Interviewer: Which surface of the target, signal recognition particle 19 kDa protein, does this 68-residue minibinder cover?

The target sequence is: MPKARYLRRSDRVVIFPVYIDSSKTRGEGRKVSKTKGIQSPRLSELAGACSALGYDFLVEESASHPREPTESTGVVRVLKKGRKAEMLERIAAQIKRSRSEKTEKVKDK

The starting binder is: DEEAEYYYRYFMNNIKYALEYARNNPDIRRRLEELRREFRRVPRSDAERLERYSRELMRLFREAVESQ

The two are predicted to dock like this:
């Protein structure tokens, strides 16, 4: 490993939005139960959740000409901490919390 | 070198999402834009400085997420 610079190591897991998408079937790519998933997650929401959870992550868009809205087709590459299945569930739960907080902040203003 | 290229891509890929999360926080947005301006002046071969800017970016990203 080059000089303890771990941010690009092969220890990263690749997480597609579809893995936690409760609007998709397992045949379409979902990897968590629908109850533990989140409806139609965006790539930006995966990034925000990884940040809030303290993960080390890199966002990668799948298209060579992405300016904006390929949020459903990109990935996050996250430094593995524990089991991938548990990371997926935590990310989905964090997105759920973040969506709820945005709704509550708007009402409380 | 390979590590320098990694941190350059790390910064450039993640900053657009940090700016999106900071769109309603002018102070964090200004700090992100200043950080990007400084980052662009770092030689592409200077992996140590590229890494330092990338780590600061991730601190600001988390601040932006927490401040929304």
């Amino acid at each position: 490993m080059p000089k303890a610079r771990y941010l690009r190591r092969s220890d990263r897991v690749v997480i597609f939005p579809v893995y936690i998408d409760s609007s998709k079937t397992r045949g379409e790519g979902r990897k968590v139960s629908k109850t533990k998933g989140i409806q139609s997650p965006r790539l930006s929401e995966l990034a925000g959740a990884c940040s809030a959870l303290g993960y080390d992550f890199l966002v990668e868009e799948s298209a060579s000409h992405p300016r904006e809205p390929t949020e459903s087709t990109g990935v996050v590459r996250v430094l593995k901490k524990g089991r991938k299945a548990e990371m997926l569930e935590r990310i989905a739960a964090q997105i759920k919390r973040s969506r709820s907080e945005k709704t509550e902040k708007v009402k409380d203003k | 070198d390979e590590e320098a290229e990694y941190y350059y891509r790390y910064f450039m890929n993640n900053i657009k999402y940090a700016l999106e999360y900071a769109r309603n926080n002018p102070d964090i947005r200004r700090r992100l834009e200043e950080l990007r301006r400084e980052f662009r002046r770092v030689p592409r071969s200077d992996a140590e400085r590229l890494e330092r800017y990338s780590r600061e970016l991730m601190r600001l990203f988390r601040e932006a997420v927490e401040s929304q």

Designer: It covers a strand running through target Phe57, Leu58 and Val59, and a neighboring helix bearing Ser44, Ala47, Gly48 and Ser51. The binder meets them with its first and third helices. All structures and outcomes here are predictions, with no experimental measurements behind them.

Interviewer: Does the binder double mutation Phe61Tyr/Gln68Glu leave binding unchanged?

Designer: No, predicted binding drops sharply. Binder Phe61, on helix 3, rests against target Ala47, Ser51 and Phe57, while the backbone of terminal Gln68 hydrogen-bonds to target Lys105. The variant has no reliable placement. An added hydroxyl may suit that largely nonpolar patch poorly, but either mutation could be responsible.

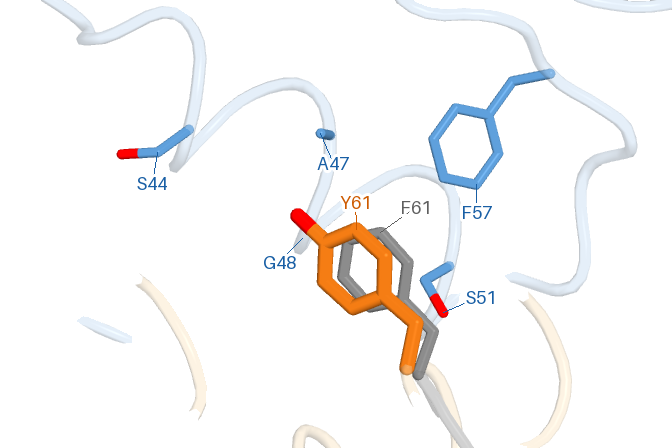
Phe61Tyr, with the old side chain gray, the new one orange, and target Ala47, Ser51 and Phe57 blue. In every panel, a dashed line is a polar contact in that particular model; the text counts only contacts that most of the models share.

Interviewer: How does Tyr6Trp compare in affinity with the running best, still the starting design?

Designer: It is predicted to fall far short. Binder Tyr6, on helix 1, touches target Leu7 and hydrogen-bonds to Arg12. Tryptophan is bulkier and lacks the hydroxyl, which may matter, though its own contacts are uncertain.

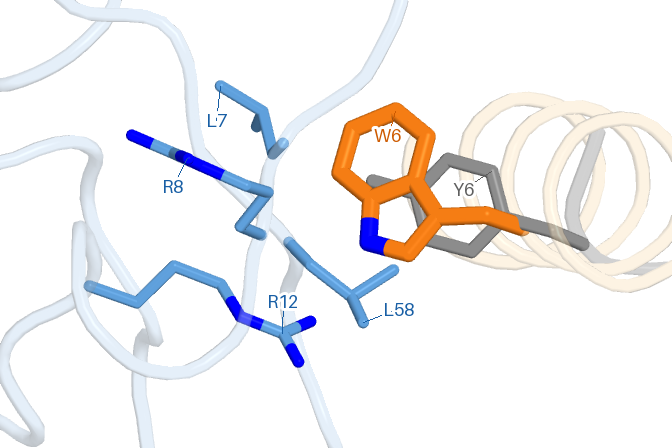
Tyr6Trp beside target Leu7, Arg8, Arg12 and Leu58.

Interviewer: Rank Arg62Asn against the running best: which binds more strongly?

Designer: The running best, by a wide computed margin. Binder Arg62, on helix 3, bonds to target Ser51 through its backbone, which asparagine could also do. That contact does not explain why the variant finds no clear binding position.

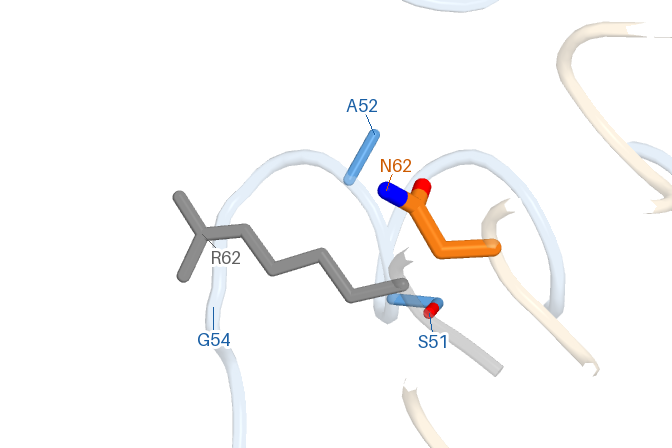
Arg62Asn near target Ser51, Ala52 and Gly54.

Interviewer: Does Tyr21Phe/Phe61Val leave binding as it is?

Designer: No, modelled binding falls steeply. Binder Tyr21, on helix 1, lies against target Ser44 and Gly48 and hydrogen-bonds to the Ser44 backbone. The pair removes its hydroxyl and the ring at binder position 61. With no dependable model of the complex, I cannot separate their effects.

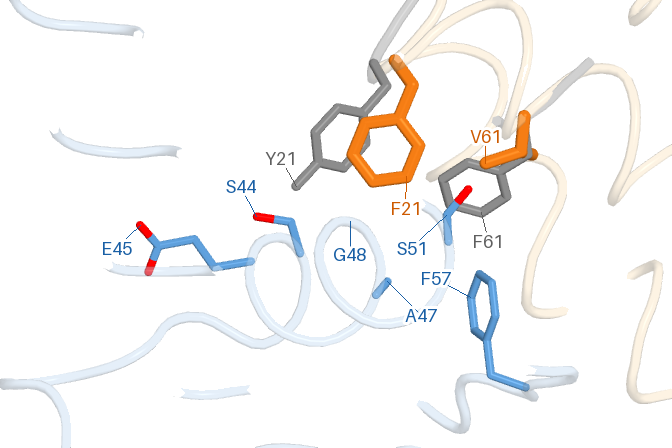
Tyr21Phe/Phe61Val with target Ser44, Gly48, Ser51 and Phe57.

Interviewer: How does Tyr6Thr compare?

Designer: Its expected affinity is far lower, and its placement is unresolved. Threonine keeps a hydroxyl, but is probably too short to reach target Arg12 as tyrosine does.

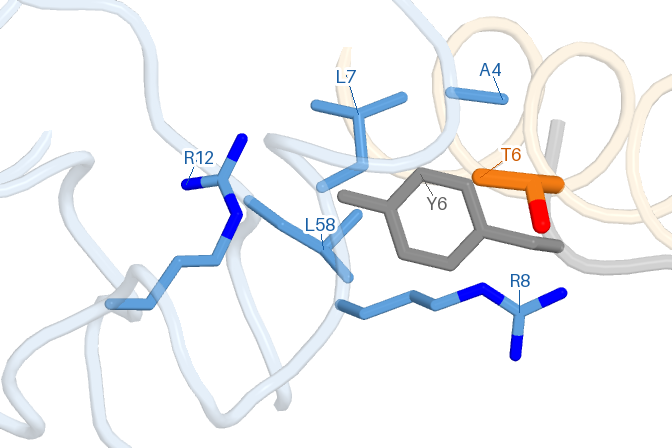
Tyr6Thr near target Leu7, Arg12 and Leu58.

Interviewer: Which binds more strongly, Phe61Ile or the running best?

Designer: The running best is predicted to be much stronger. Isoleucine is still hydrophobic, yet the variant does not dock convincingly. I infer that the patch at target Ala47, Ser51 and Phe57 prefers a flat, nonpolar ring to a branched chain.

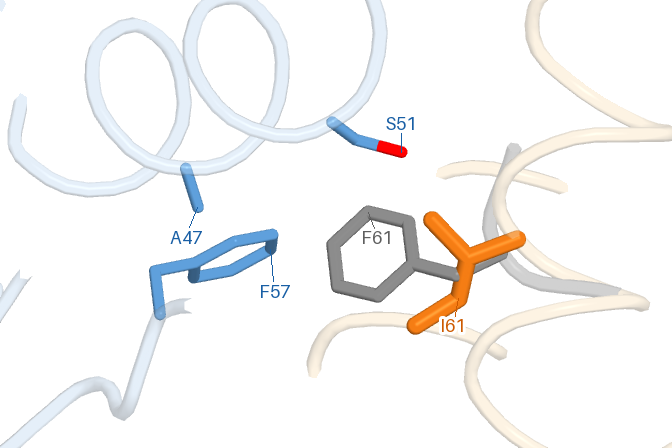
Phe61Ile, overlaid on the earlier design's pose, with target Ala47, Ser51 and Phe57.

Interviewer: Is binding unchanged with Tyr6Gln/Met58Val?

Designer: No, computed binding is far weaker, with no trustworthy arrangement. The binder gives up the ring beside target Leu7 and shortens Met58, which reaches from helix 3 to target Phe57. Either change could cost packing.

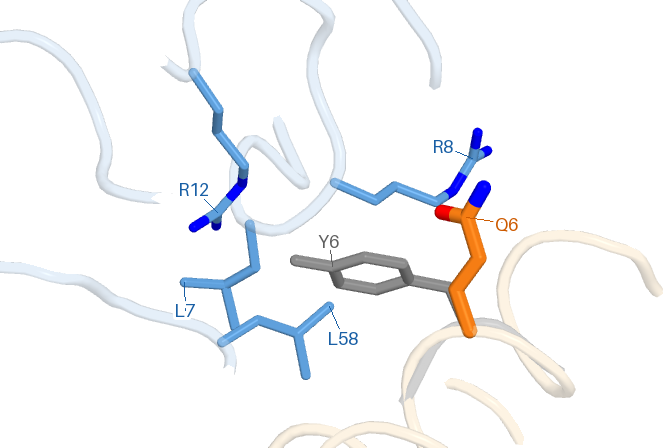
Tyr6Gln, overlaid on the earlier design's pose, with target Leu7, Arg12 and Leu58.

Interviewer: How does Asp1Ser/Glu2Arg compare in affinity?

Designer: It is predicted to outperform the running best, and takes its place. These residues at the binder's N-terminus make no lasting target contact before or after, so contacts do not explain the gain.

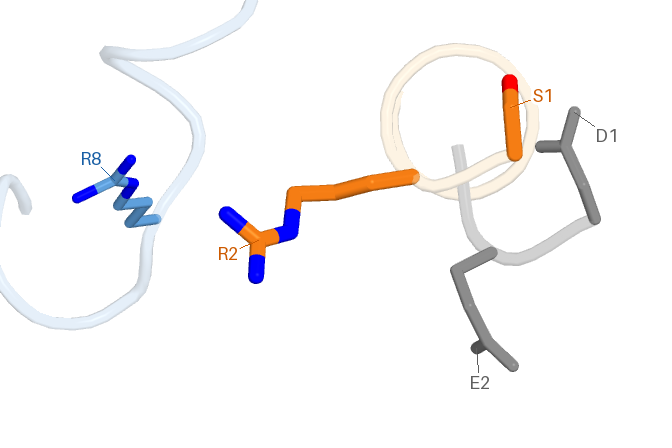
Asp1Ser/Glu2Arg with target Arg8.

Interviewer: On that background, how does Tyr6Asn/Arg9Tyr rank?

Designer: Far below the running best in predicted binding. Binder Tyr6 now only grazes target Arg12 and Asp56, and asparagine settles against Leu7 instead. Binder Arg9, on helix 1, trades a salt bridge with target Glu60 for tyrosine packing against Leu58 and Glu60. Losing that charge pair may hurt, but its effect is not isolated.

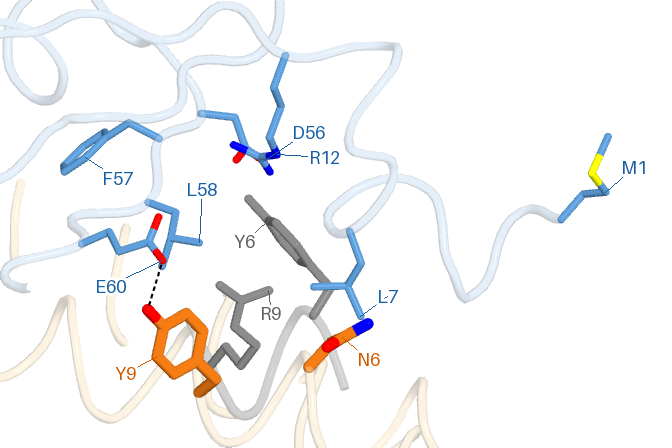
Tyr6Asn/Arg9Tyr among target Leu7, Arg12, Asp56, Leu58 and Glu60.

Interviewer: Does Arg62Glu/Ser67Phe leave binding unchanged?

Designer: No, predicted binding goes down heavily. Binder Arg62 has its backbone bond to target Ser51, and Ser67, late in helix 3, brushes target Lys105. The variant reverses a charge and adds bulk, but its position is too uncertain to show which matters.

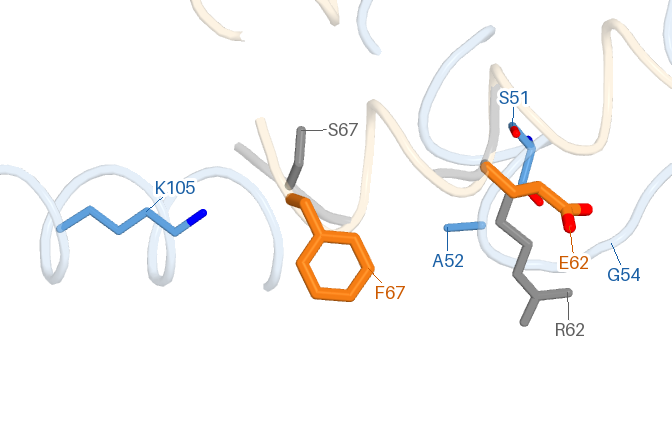
Arg62Glu/Ser67Phe, overlaid on the earlier design's pose, with target Ser51, Ala52 and Lys105.

Interviewer: How does Arg55Glu measure up?

Designer: It falls far short in modelled affinity and has no well-defined placement. Binder Arg55, on helix 3, makes no persistent target contact. Charge reversal might disturb the fold or longer-range electrostatics, but the contacts give no answer.

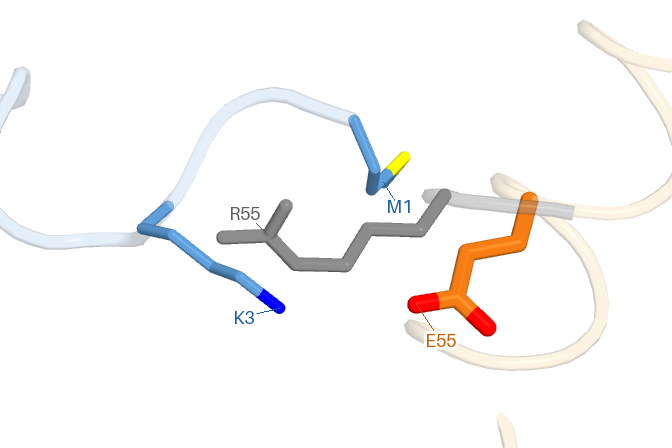
Arg55Glu with target Met1 and Lys3.

Interviewer: Which is stronger, Tyr10Arg or the running best?

Designer: The variant is predicted to be stronger, and becomes the running best. Binder Tyr10, on helix 1, leans on target Phe57, whereas arginine forms a salt bridge with Asp56, a plausible source of the gain. Elsewhere, binder Tyr6 gains packing with target Leu58, binder Asn14 with target Phe57, and binder Arg62 hydrogen-bonds to the target's Ala52 backbone. Binder Arg23 also no longer sits near the like-charged target Lys102.

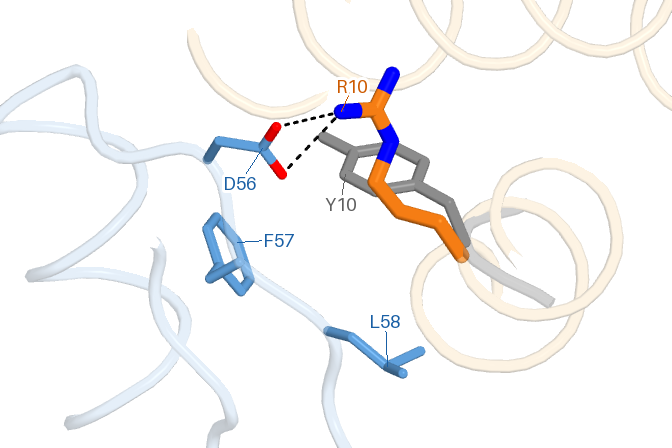
Tyr10Arg beside target Asp56, Phe57 and Leu58.

Interviewer: With Arg10 carried forward, does Tyr21Thr/Phe61Leu leave binding unchanged?

Designer: No, expected binding drops greatly. Binder Thr21 loses hold of target Ser44 and Gly48, while Leu61 keeps target Phe57 but loses Ala47 and Ser51. Binder Tyr17 gains bonds to the target helix's backbone, but binder Lys16 loses its salt bridge with target Glu61. The smaller side chains probably cover that helix less well.

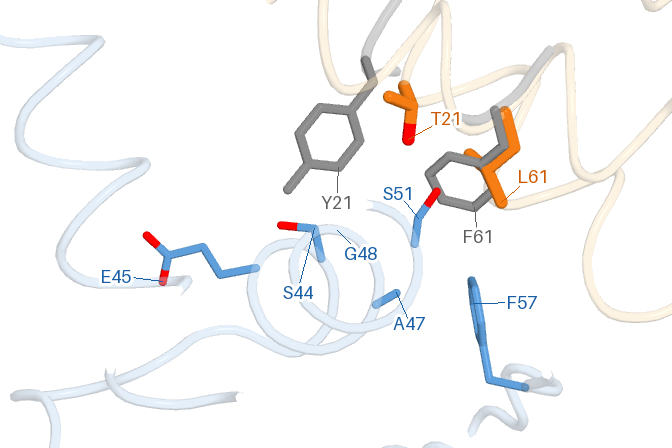
Tyr21Thr/Phe61Leu with target Ser44, Ala47, Gly48, Ser51 and Phe57.

Interviewer: How does Glu3Tyr compare?

Designer: It closely matches the running best in predicted affinity, and is not kept. Binder Glu3, early in helix 1, has no stable contact at this stage. Tyrosine lies against target Lys3 and Leu7 and bonds to the Lys3 backbone, but binder Arg23 again approaches target Lys102, possibly offsetting any benefit.

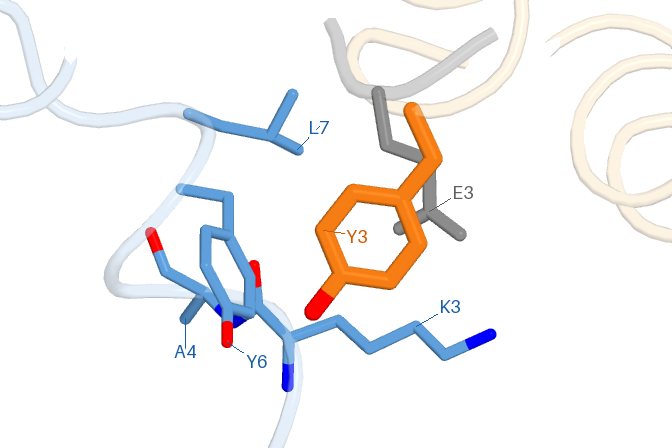
Binder Glu3Tyr near target Lys3, Ala4 and Leu7.

Interviewer: Rank Arg10Gln/Asn14Asp against the running best.

Designer: The running best is far stronger by prediction, and the variant cannot be placed reliably. Glutamine removes the charge paired with target Asp56. Binder Asn14, on helix 1, hydrogen-bonds to the backbone of target Phe57 and Val59, and aspartate lacks its side-chain donor. Either loss could be costly.

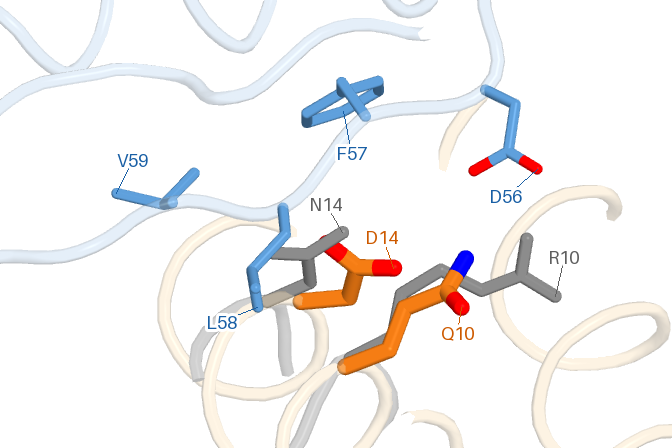
Arg10Gln/Asn14Asp, overlaid on the earlier design's pose, with target Asp56, Phe57 and Val59.

Interviewer: Does Tyr17Met/Tyr21Gln leave binding unchanged?

Designer: Yes, computed binding is about the same, so the running best stays. Binder Tyr17, on helix 1, contacts target Leu43, Ser44, Val59 and Glu61, hydrogen-bonding to the last. Methionine exchanges Glu61 for Ala47, and binder Gln21 retains the bond to the target's Ser44 backbone. This seems sufficient, although the links from binder Tyr6 to target Arg12 and binder Lys16 to target Glu61 disappear.

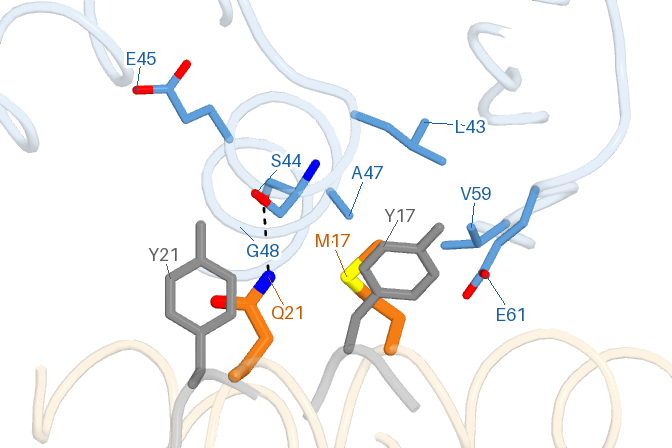
Tyr17Met/Tyr21Gln with target Leu43, Ser44, Ala47, Val59 and Glu61.

Interviewer: How does Tyr17Phe/Glu48Asp compare?

Designer: Its predicted affinity is about equal, and it is not adopted. Phenylalanine touches the same target residues without the Glu61 hydrogen bond, suggesting that packing matters more here than the hydroxyl. Binder Glu48, on helix 3, only skims target Met1, and aspartate makes no regular contact.

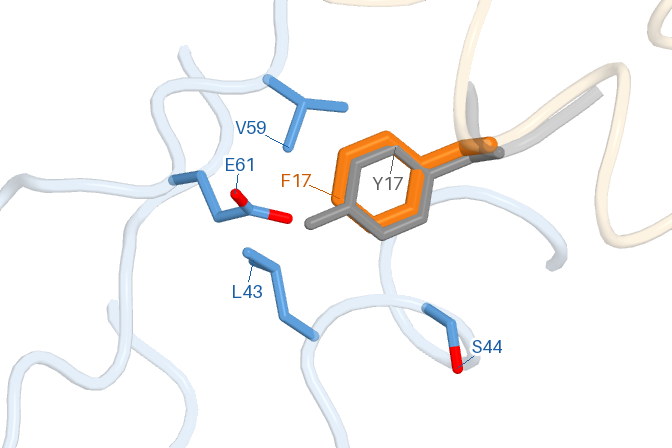
Tyr17Phe beside target Leu43, Ser44, Val59 and Glu61.

Interviewer: Which binds more strongly, Glu3Lys/Tyr21Ser or the running best?

Designer: Neither; they look equivalent in the predictions, and the running best stands. The binder's new lysine gains contact with target Lys3, while Ser21 gives up target Ser44 and Gly48. Binder Arg10 and Asn14 gain packing with target Leu58. Tyr21 may be dispensable, or those gains may compensate.

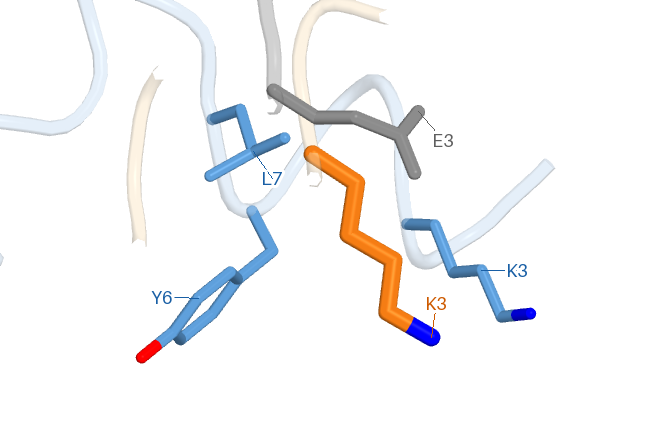
Binder Glu3Lys with the target's Lys3, Tyr6 and Leu7.

Interviewer: Which design is best overall?

Designer: Asp1Ser/Glu2Arg/Tyr10Arg, which has a confidently modelled interface and is predicted to bind far better than the start.

Its sequence is: SREAEYYYRRFMNNIKYALEYARNNPDIRRRLEELRREFRRVPRSDAERLERYSRELMRLFREAVESQ

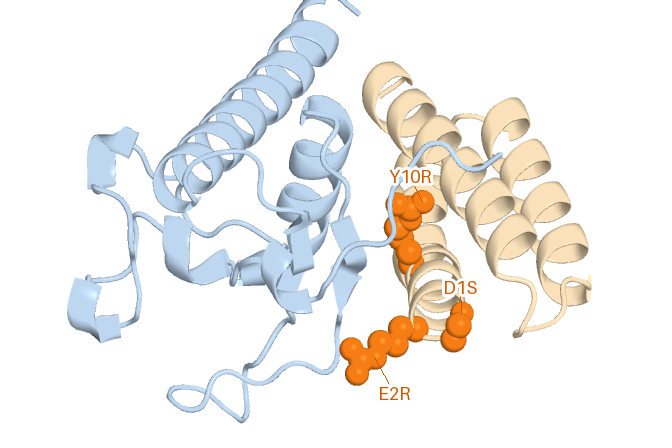
The whole final complex, with the target pale blue, the binder pale orange, and side chains that differ from the start as orange spheres.

Interviewer: What does this target want from a binder?

Designer: Along the target strand, the predictions favor positive side chains facing acidic ones: binder Arg10 with target Asp56, and probably binder Arg9 with target Glu60. Binder Asn13 and Asn14 supply amides that bond to the strand's backbone, though neither is tested alone. At binder position 6, near target Arg12 and Leu58, tyrosine is favored over tryptophan or threonine.

Around target Phe57 and the adjacent helix, they favor phenylalanine at binder position 61, with Met58 alongside. Position 17 appears to need hydrophobic bulk, from tyrosine, phenylalanine or methionine, while positions 3 and 21 look more permissive.

The predictions argue against replacing binder Tyr6, Phe61 or Arg62, and against reversing the charge of Arg55. They also prefer serine and arginine to the acidic N-terminal pair, so even residues without steady target contacts deserve attention.